# Side-chain changes in a nanobody against a Bacillaceae DUF1798 protein

The starting design was a 121-residue nanobody (VHH), modelled against a mostly helical surface of a DUF1798 domain-containing protein from Bacillaceae.

Target sequence: MDRLKQTTEALRALTKEAETFYIDVVKKDPAYEVDFYGKVKPFADQVQPLAQEWASLVKPFLMQHYTKLVHVSQVEQTVENLDVVAIKSFYPSSGMRRQRETFKSVTFVLDAVLEEIKHANNKTI

Starting design: QVQLVESGGGLVQAGGSLRLSCAASGYTDDIDSYGWFRQAPGKEREGVAAMLSDGFLTLYADSVKGRFTISRDKGKNTVYLQMDSLKPEDTATYYCAAKLDGDSDSDYRQWGQGTQVTVSS

Here is the predicted structure of the unmutated complex.
């Protein structure tokens, strides 16, 4: 339970970090150039294993709880979207509308998981 | 800042249909997502359906999937919950909720007053 919460919160924070950088730097600064080895690769190397660990923790959790908004297929879709966040957020060629939709979709699912965790914790008291 | 008002609740027989409405007013451009929640007497509040404000992604509880549909009228700042094939276990107070863009946490912070749905057998 604690590791599930920690990984969900970490991925949420990394998604917000990528979103802020995309909007404020990548799309705003005409002098910005992609730094694959200095920025993109280290970020992706942080996100991708964390997303896999999160998926391995959240799937059993969702199977054990009666009324939940999030399903296994949405977990798998969110892992794919986290790969998009980890890479495409650093590229000016990534379209603003679709990239913003991806940030929102990831955050939306992660927030729904955090709500389910709160509900489960309150029941154990 | 944002106000939510539910309507459309009532008494309906099992197998019937009902449409709930949630009218949003105030700084509605700040709304990132909408949710419908319900609470039956003696039970904890539970999520029923949620959607991003642009409608791109929707979520449903297992117990209502295929029977309930969340939707939004872009021009009226109104969110709907179409409830079909209603069962007595759907009896609850239904709440509309909103999450604002830019919030630092995951909580729904704006809530309506609730509307009662009663499904008789």
């Amino acid at each position: 339970m604690d590791r599930l919460k920690q990984t969900t919160e970490a991925l949420r924070a990394l998604t917000k970090e990528a979103e802020t950088f995309y909007i404020d730097v990548v799309k705003k600064d005409p002098a910005y150039e992609v730094d694959f080895y200095g920025k993109v690769k280290p970020f992706a190397d942080q996100v991708q294993p964390l997303a896999q660990e999160w998926a391995s923790l959240v799937k059993p959790f969702l199977m054990q709880h009666y009324t939940k908004l999030v399903h296994v297929s949405q977990v798998e879709q969110t892992v794919e979207n986290l790969d998009v966040v980890a890479i495409k957020s650093f590229y000016p060629s990534s379209g603003m509308r679709r990239q913003r939709e991806t940030f929102k979709s990831v955050t939306f699912v992660l927030d729904a998981v955090l709500e389910e965790i709160k509900h489960a914790n309150n029941k154990t008291i | 800042q944002v106000q939510l008002v539910e309507s459309g609740g009532g008494l309906v027989q099992a197998g019937g249909s009902l449409r709930l409405s949630c009218a949003a007013s105030g700084y509605t451009d700040d709304i990132d997502s909408y949710g419908w929640f319900r609470q039956a007497p003696g039970k904890e509040r539970e999520g029923v359906a949620a959607m991003l404000s642009d409608g791109f992604l929707t979520l449903y509880a297992d117990s209502v999937k295929g029977r309930f549909t969340i939707s939004r009228d872009k021009g009226k700042n109104t969110v709907y919950l179409q409830m079909d094939s209603l069962k007595p276990e759907d009896t609850a107070t239904y709440y509309c909720a909103a999450k604002l863009d830019g919030d630092s946490d995951s909580d729904y912070r704006q809530w309506g007053q609730g509307t009662q749905v009663t499904v008789s057998s």

All structures and binding effects described here were computed, and none was measured. Residues are numbered sequentially along each chain, not by an antibody scheme.

Binder Ser33, Ala50, Leu52, Leu57 and Leu59 gathered around target Phe108. In CDR3, binder Lys99 and Asp107 formed salt bridges with target Asp111 and Lys118, while the framework met a target loop at Thr67, Lys68 and His71.

## Ala50 to Tyr

Binder Ala50, in CDR2, rested against target Phe108. The prediction was that changing it to Tyr weakened binding. The variant could not be placed reliably on the target, perhaps because a space suited to a methyl group could not hold a ring.

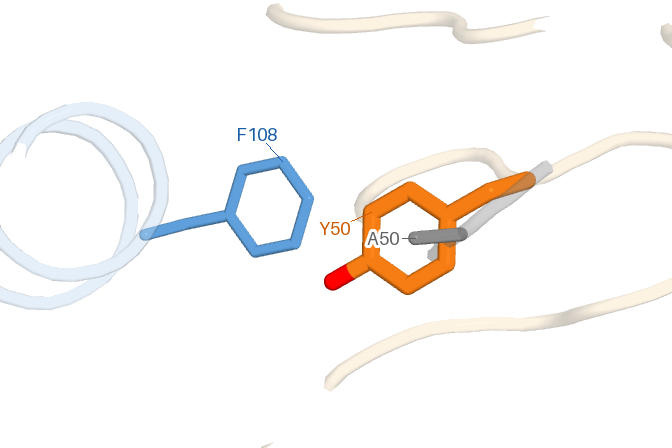
Ala50 to Tyr beside target Phe108, with the old side chain gray, the new one orange and the target residue blue. Only one of the repeated predictions is pictured each time, with dashes for its possible hydrogen bonds; the text follows the consensus of the predictions, so the two can differ.

## Ser106 to Phe

Binder Ser106, in CDR3, only grazed target Arg12 and Asp111. The computed effect of Phe here was unfavorable for binding. No dependable binding mode emerged, and a bulky ring may have fitted poorly among these charged residues.

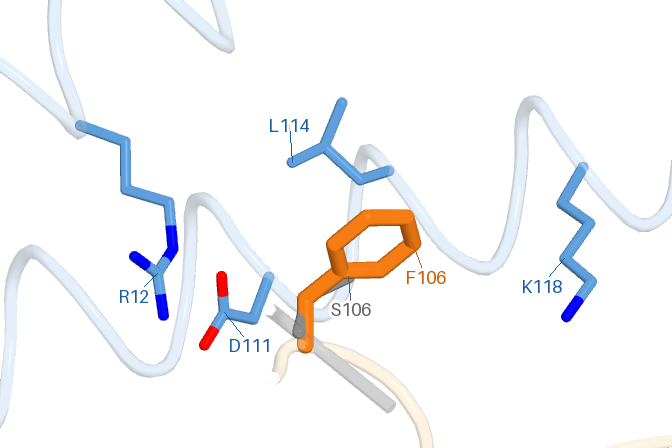
Ser106 to Phe, with target Arg12, Asp111, Leu114 and Lys118.

## Leu57 to Met and Ser104 to Thr

Binder Leu57, in CDR2, lay against target Ser105 and Phe108, and binder Ser104, in CDR3, brushed target Arg12. The variant was predicted to be strongly affinity-enhancing and became the running best.

Met57 kept the old contacts and added target Gln74 and Val109, while binder Ser106 gained packing against target Leu114. Thr104 still hardly met the target. The longer, flexible methionine plausibly filled the site better, though neither change was tested alone.

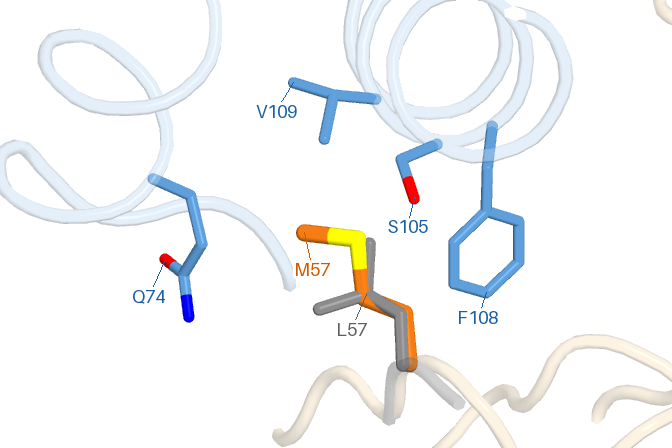
Leu57 to Met, with target Gln74, Ser105, Phe108 and Val109.

## Leu59 to Trp

Binder Leu59, in CDR2, nestled among target Leu69, Gln74 and Phe108. The binder bearing Trp here was predicted to engage the target far less tightly than the running best. Its placement was uncertain, but the indole was probably too large for this partly hydrophobic niche.

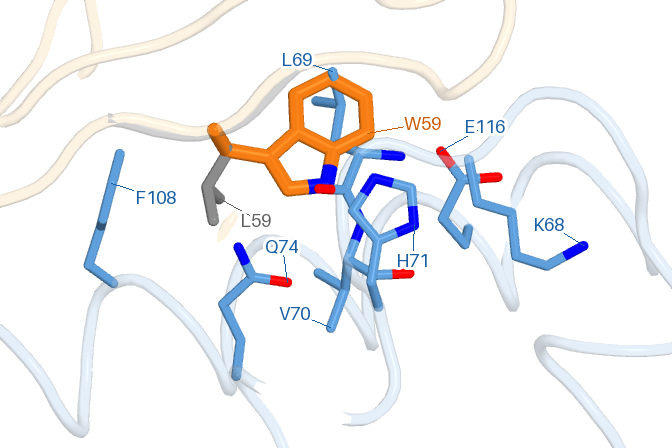
Leu59 to Trp, overlaid on the earlier design's pose, with target residues including Leu69, His71, Gln74 and Phe108.

## Ser33 to Pro and Leu59 to Gly

Binder Ser33, in CDR1, touched target Phe108, and binder Leu59 touched that ring along with target Leu69 and Gln74. Together, Pro and Gly made a much poorer predicted binder than the running best, with no trustworthy pose. Glycine removed the packing side chain and proline may have strained CDR1, so either could have been responsible.

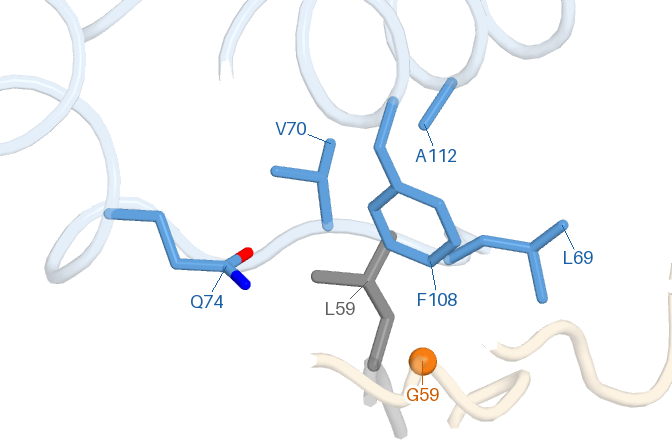
Leu59 to Gly, with target Leu69, Val70, Gln74, Phe108 and Ala112.

## Gly102 to Ser and Ser106 to Pro

In the binder's CDR3, Gly102 had no lasting target contact, and Ser106 leaned on target Asp111 and Leu114. The variant was predicted to gain affinity, and both changes were carried forward.

Ser102 made a backbone hydrogen bond to target Arg12, and Pro106 stayed against target Asp111. Binder Asp103 gained a salt bridge with target Lys16, while binder Asp105 lost its backbone bond to Arg12. Replacing glycine and adding proline both restrict a backbone, so the pair may have steadied the loop beside these basic residues.

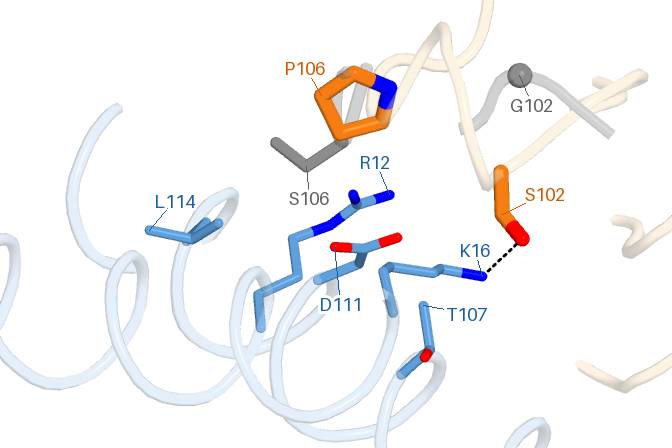
Gly102 to Ser and Ser106 to Pro, with target Arg12, Lys16, Thr107, Asp111 and Leu114.

## Leu52 to Ile and Phe56 to Pro

In CDR2, binder Leu52 contacted target Lys104 and Phe108, and binder Phe56 lay on target Glu101. The prediction was that the pair greatly weakened binding. Ile52 kept Phe108 but traded Lys104 for target Ser105, and Pro56 had no consistent contact. Loss of the ring was a plausible cause, although the branched isoleucine may have contributed.

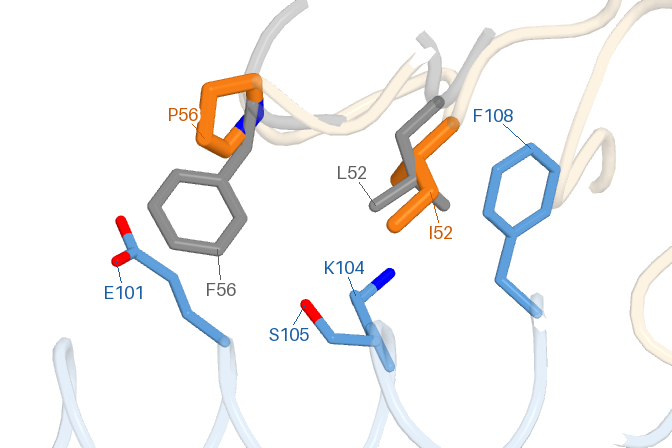
Leu52 to Ile and Phe56 to Pro, with target Glu101, Lys104, Ser105 and Phe108.

## Leu59 to Arg and Ser102 to Pro

Binder Leu59 sat against target Leu69, Gln74 and Phe108, and binder Ser102 made its backbone bond to target Arg12. The computed effect of the pair was highly unfavorable, and the complex had no reliable arrangement. Arginine probably put a charge among nonpolar groups, and proline may have disturbed the CDR3 backbone.

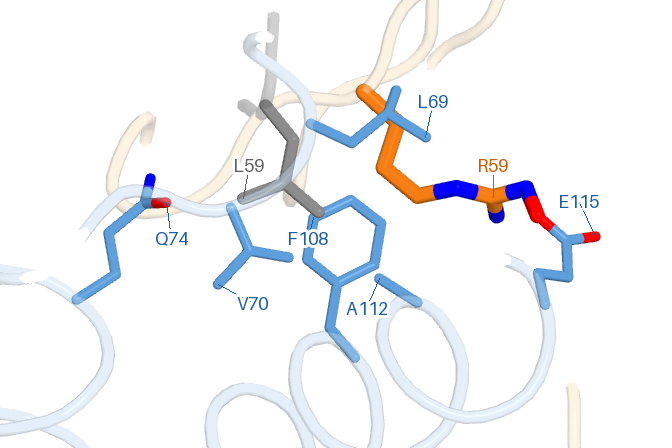
Leu59 to Arg, with target residues including Leu69, Gln74, Phe108 and Glu115.

## Met57 to Leu and Pro106 to Tyr

Binder Met57 spanned target Ser105, Phe108 and Val109, and binder Pro106 met target Asp111. The variant was predicted to be sharply affinity-lowering. Leu57 fell short of Val109. Tyr106 touched target Asp111 and Leu114, but the salt bridge from binder Asp103 to target Lys16 disappeared. Shorter reach in CDR2 and a rearranged CDR3 may both have mattered.

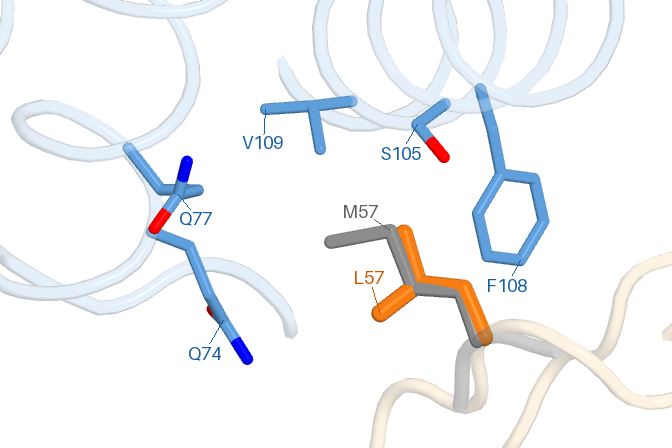
Met57 to Leu, with target Gln74, Gln77, Ser105, Phe108 and Val109.

## Thr58 to Ser

Binder Thr58, in CDR2, skimmed target Gln74 and Phe108. The binder bearing Ser here was expected to engage the target about as tightly as the running best, and the change was not kept. Ser58 only grazed Gln74, so the lost methyl group apparently did little.

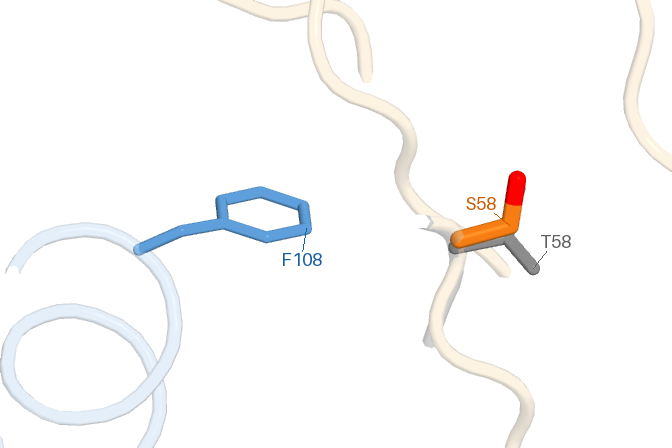
Thr58 to Ser, with target Phe108.

## Leu52 to Phe and Ser102 to Gly

Binder Leu52 rested on target Lys104 and Phe108, and binder Ser102 held target Arg12 through a backbone hydrogen bond. Phe and Gly together made a far poorer predicted binder than the running best, with no clear placement. Glycine may have loosened CDR3, but its effect could not be separated from that of the new ring.

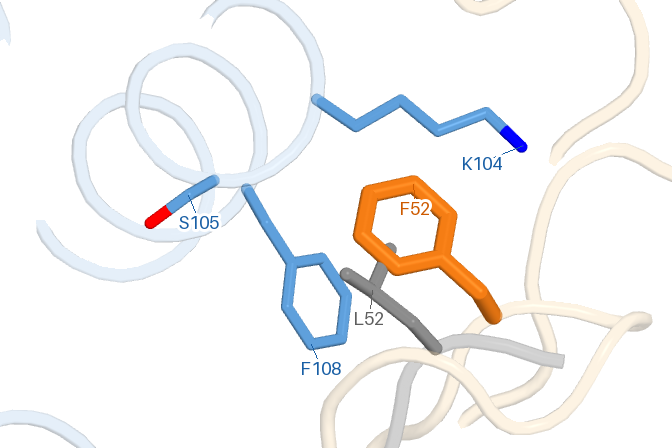
Leu52 to Phe, with target Lys104, Ser105 and Phe108.

## Phe56 to Ile and Met57 to Thr

Binder Phe56 touched target Glu101, while binder Met57 covered target Ser105, Phe108 and Val109. The variant was predicted to lose much affinity.

Ile56 made no steady contact, and Thr57 retained only Phe108. Elsewhere, binder Phe37 met target Glu115, binder Asp105 regained its backbone bond to target Arg12, and binder Asp62 lost its packing against target His71. The gains apparently could not offset two smaller side chains in CDR2.

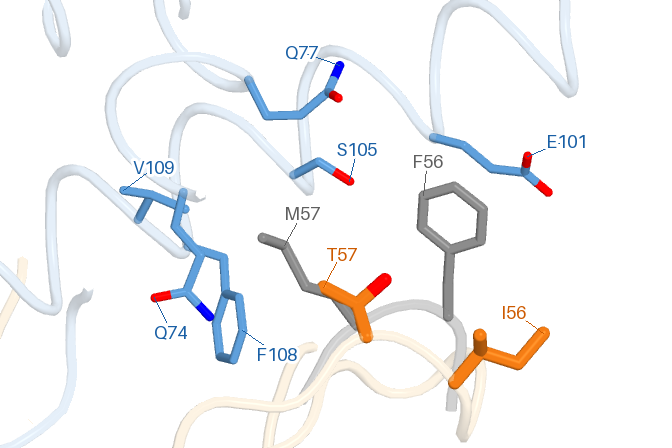
Phe56 to Ile and Met57 to Thr, with target residues including Glu101, Ser105, Phe108 and Val109.

## Leu52 to Tyr

Binder Leu52 lay against target Lys104 and Phe108. The prediction was that Tyr here strengthened binding, and this variant became the running best.

Tyr52 kept both contacts and hydrogen-bonded to the backbone of Lys104. Binder Phe37, Phe56 and Pro106 gained packing against target Glu115, Lys104 and Arg12, respectively. Binder Ser33 and Ala50 lost theirs against Phe108, as did binder Met57 against target Val109. The hydroxyl probably helped anchor the ring to the helix, though the earlier Phe52 variant carried a second change and so could not establish this.

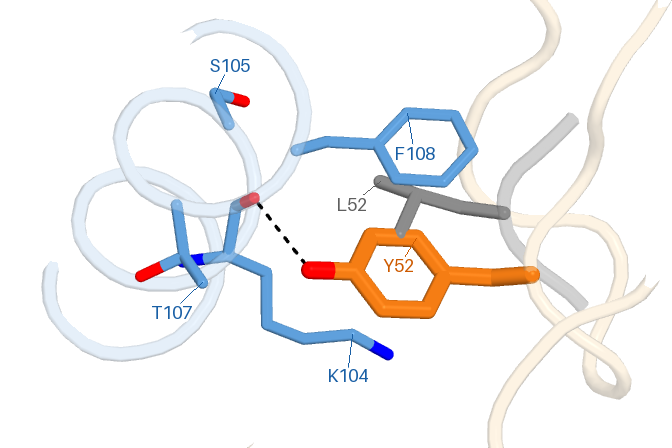
Leu52 to Tyr, with target Lys104, Ser105, Thr107 and Phe108.

## Asp30 to Glu

Binder Asp30, in CDR1, had no persistent contact with the target. The computed effect of Glu was roughly neutral, and the change was not retained. Glu30 found no partner either, consistent with a mild substitution outside the interface.

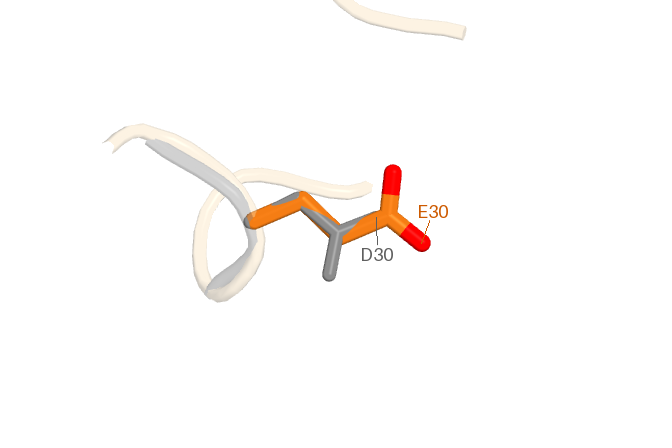
Asp30 to Glu, with no target residue near enough to draw.

## Phe56 to Ser

Binder Phe56 now lay across target Glu101 and Lys104. The Ser variant was predicted to be strongly affinity-lowering and could not be positioned with confidence. The ring probably covered the hydrocarbon stems of those charged side chains, which a small polar serine could not do.

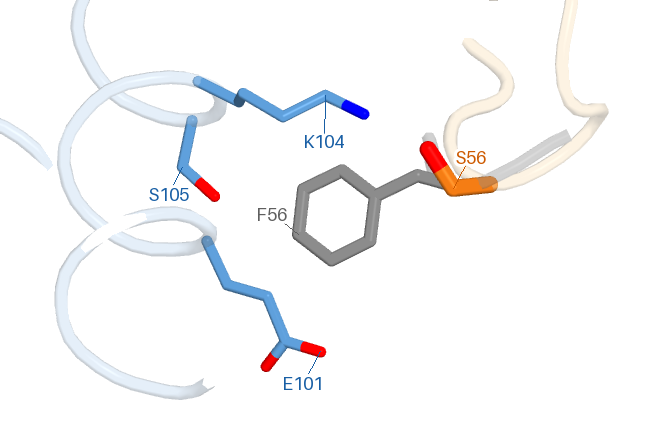
Phe56 to Ser, overlaid on the earlier design's pose, with target Glu101, Lys104 and Ser105.

## Ser33 to Phe and Asp103 to Ser

Binder Ser33 only brushed target Phe108. Binder Asp103 made a backbone hydrogen bond to target Arg12 and a salt bridge with target Lys16, despite lying near the like-charged target Glu19. The binder bearing both changes was predicted to engage the target far less tightly than the running best. No reliable pose emerged, and crowding near Phe108, loss of the charge pair, or both could explain the result.

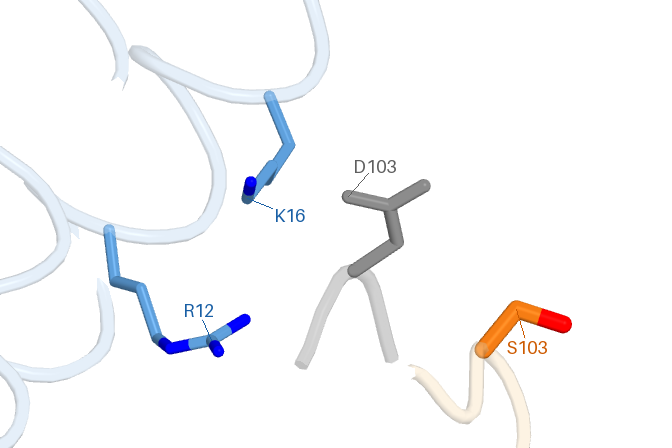
Asp103 to Ser, overlaid on the earlier design's pose, with target Arg12 and Lys16.

## Phe56 to Ser and Asp101 to Glu

Binder Phe56 covered target Glu101 and Lys104, whereas binder Asp101, in CDR3, had no stable target contact. The pair made a much poorer predicted binder than the running best, with an uncertain pose. Ser56 had fared similarly alone, so the missing ring was probably enough to account for this.

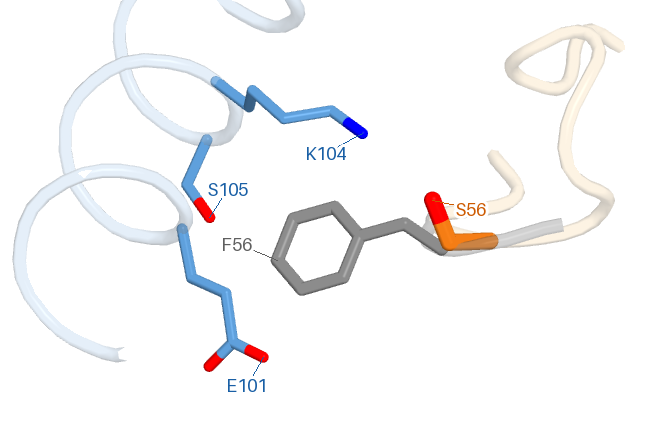
Phe56 to Ser in the double variant, overlaid on the earlier design's pose, with target Glu101, Lys104 and Ser105.

## Asp54 to Ser

Binder Asp54, in CDR2, formed a salt bridge with target Lys104. The Ser variant was predicted to lose a great deal of affinity.

Ser54 had no lasting contact, and binder Phe56 also lost its packing against Lys104. Binder Ala50 regained target Phe108, and binder Asp62 paired with target Lys68, without making up the loss. The aspartate may have both attracted Lys104 and held it against the Phe56 ring.

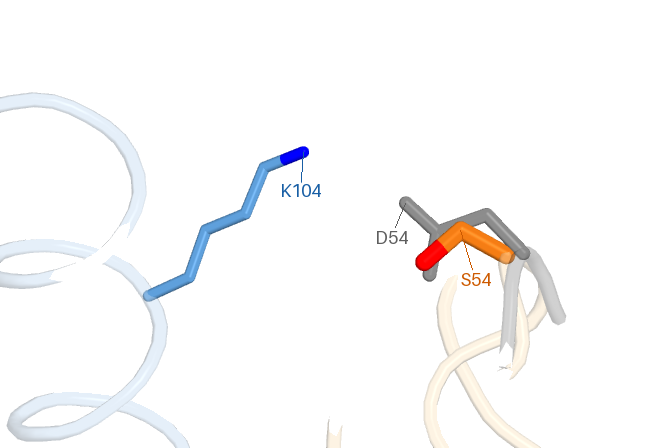
Asp54 to Ser, with target Lys104.

## The combined changes

The overall best design carried Leu52 to Tyr, Leu57 to Met, Gly102 to Ser, Ser104 to Thr and Ser106 to Pro. It was predicted to bind far better than the starting design, with moderate confidence in the modelled interface.

Final design: QVQLVESGGGLVQAGGSLRLSCAASGYTDDIDSYGWFRQAPGKEREGVAAMYSDGFMTLYADSVKGRFTISRDKGKNTVYLQMDSLKPEDTATYYCAAKLDSDTDPDYRQWGQGTQVTVSS

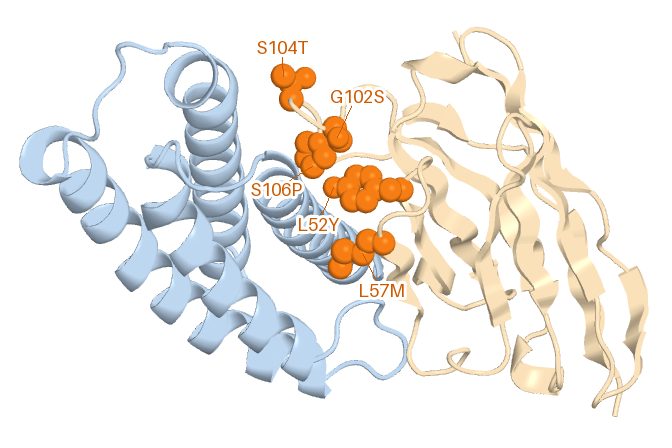
The final complex, with the target pale blue, the binder pale orange and side chains that differ from the start as orange spheres.

## What this target wants from a binder

The predictions favored close CDR2 packing along the target helix bearing Glu101, Lys104 and Phe108. Single changes supported four binder residues: Tyr52 for a ring with a hydrogen-bonding tip, Asp54 for a negative charge beside target Lys104, Phe56 for a broad nonpolar face, and Leu59 for a medium-sized hydrophobic fit. The long, flexible Met57 was also favored, though only in paired changes.

In CDR3, the predictions favored binder Ser102 and Pro106 together, with acidic Asp103 facing target Lys16, although none was tested alone. The salt bridges from binder Lys99 and Asp107 and the framework contacts were not probed directly. Conservative changes at binder positions 30 and 58 made little difference.

The predictions argued against large aromatics at binder positions 50, 59 and 106, and against removing the ring at 56 or the charge at 54. With less certainty, because other changes came with them, they also disfavored Pro or Phe at 33, shorter side chains at 57, and Gly or Arg at 59.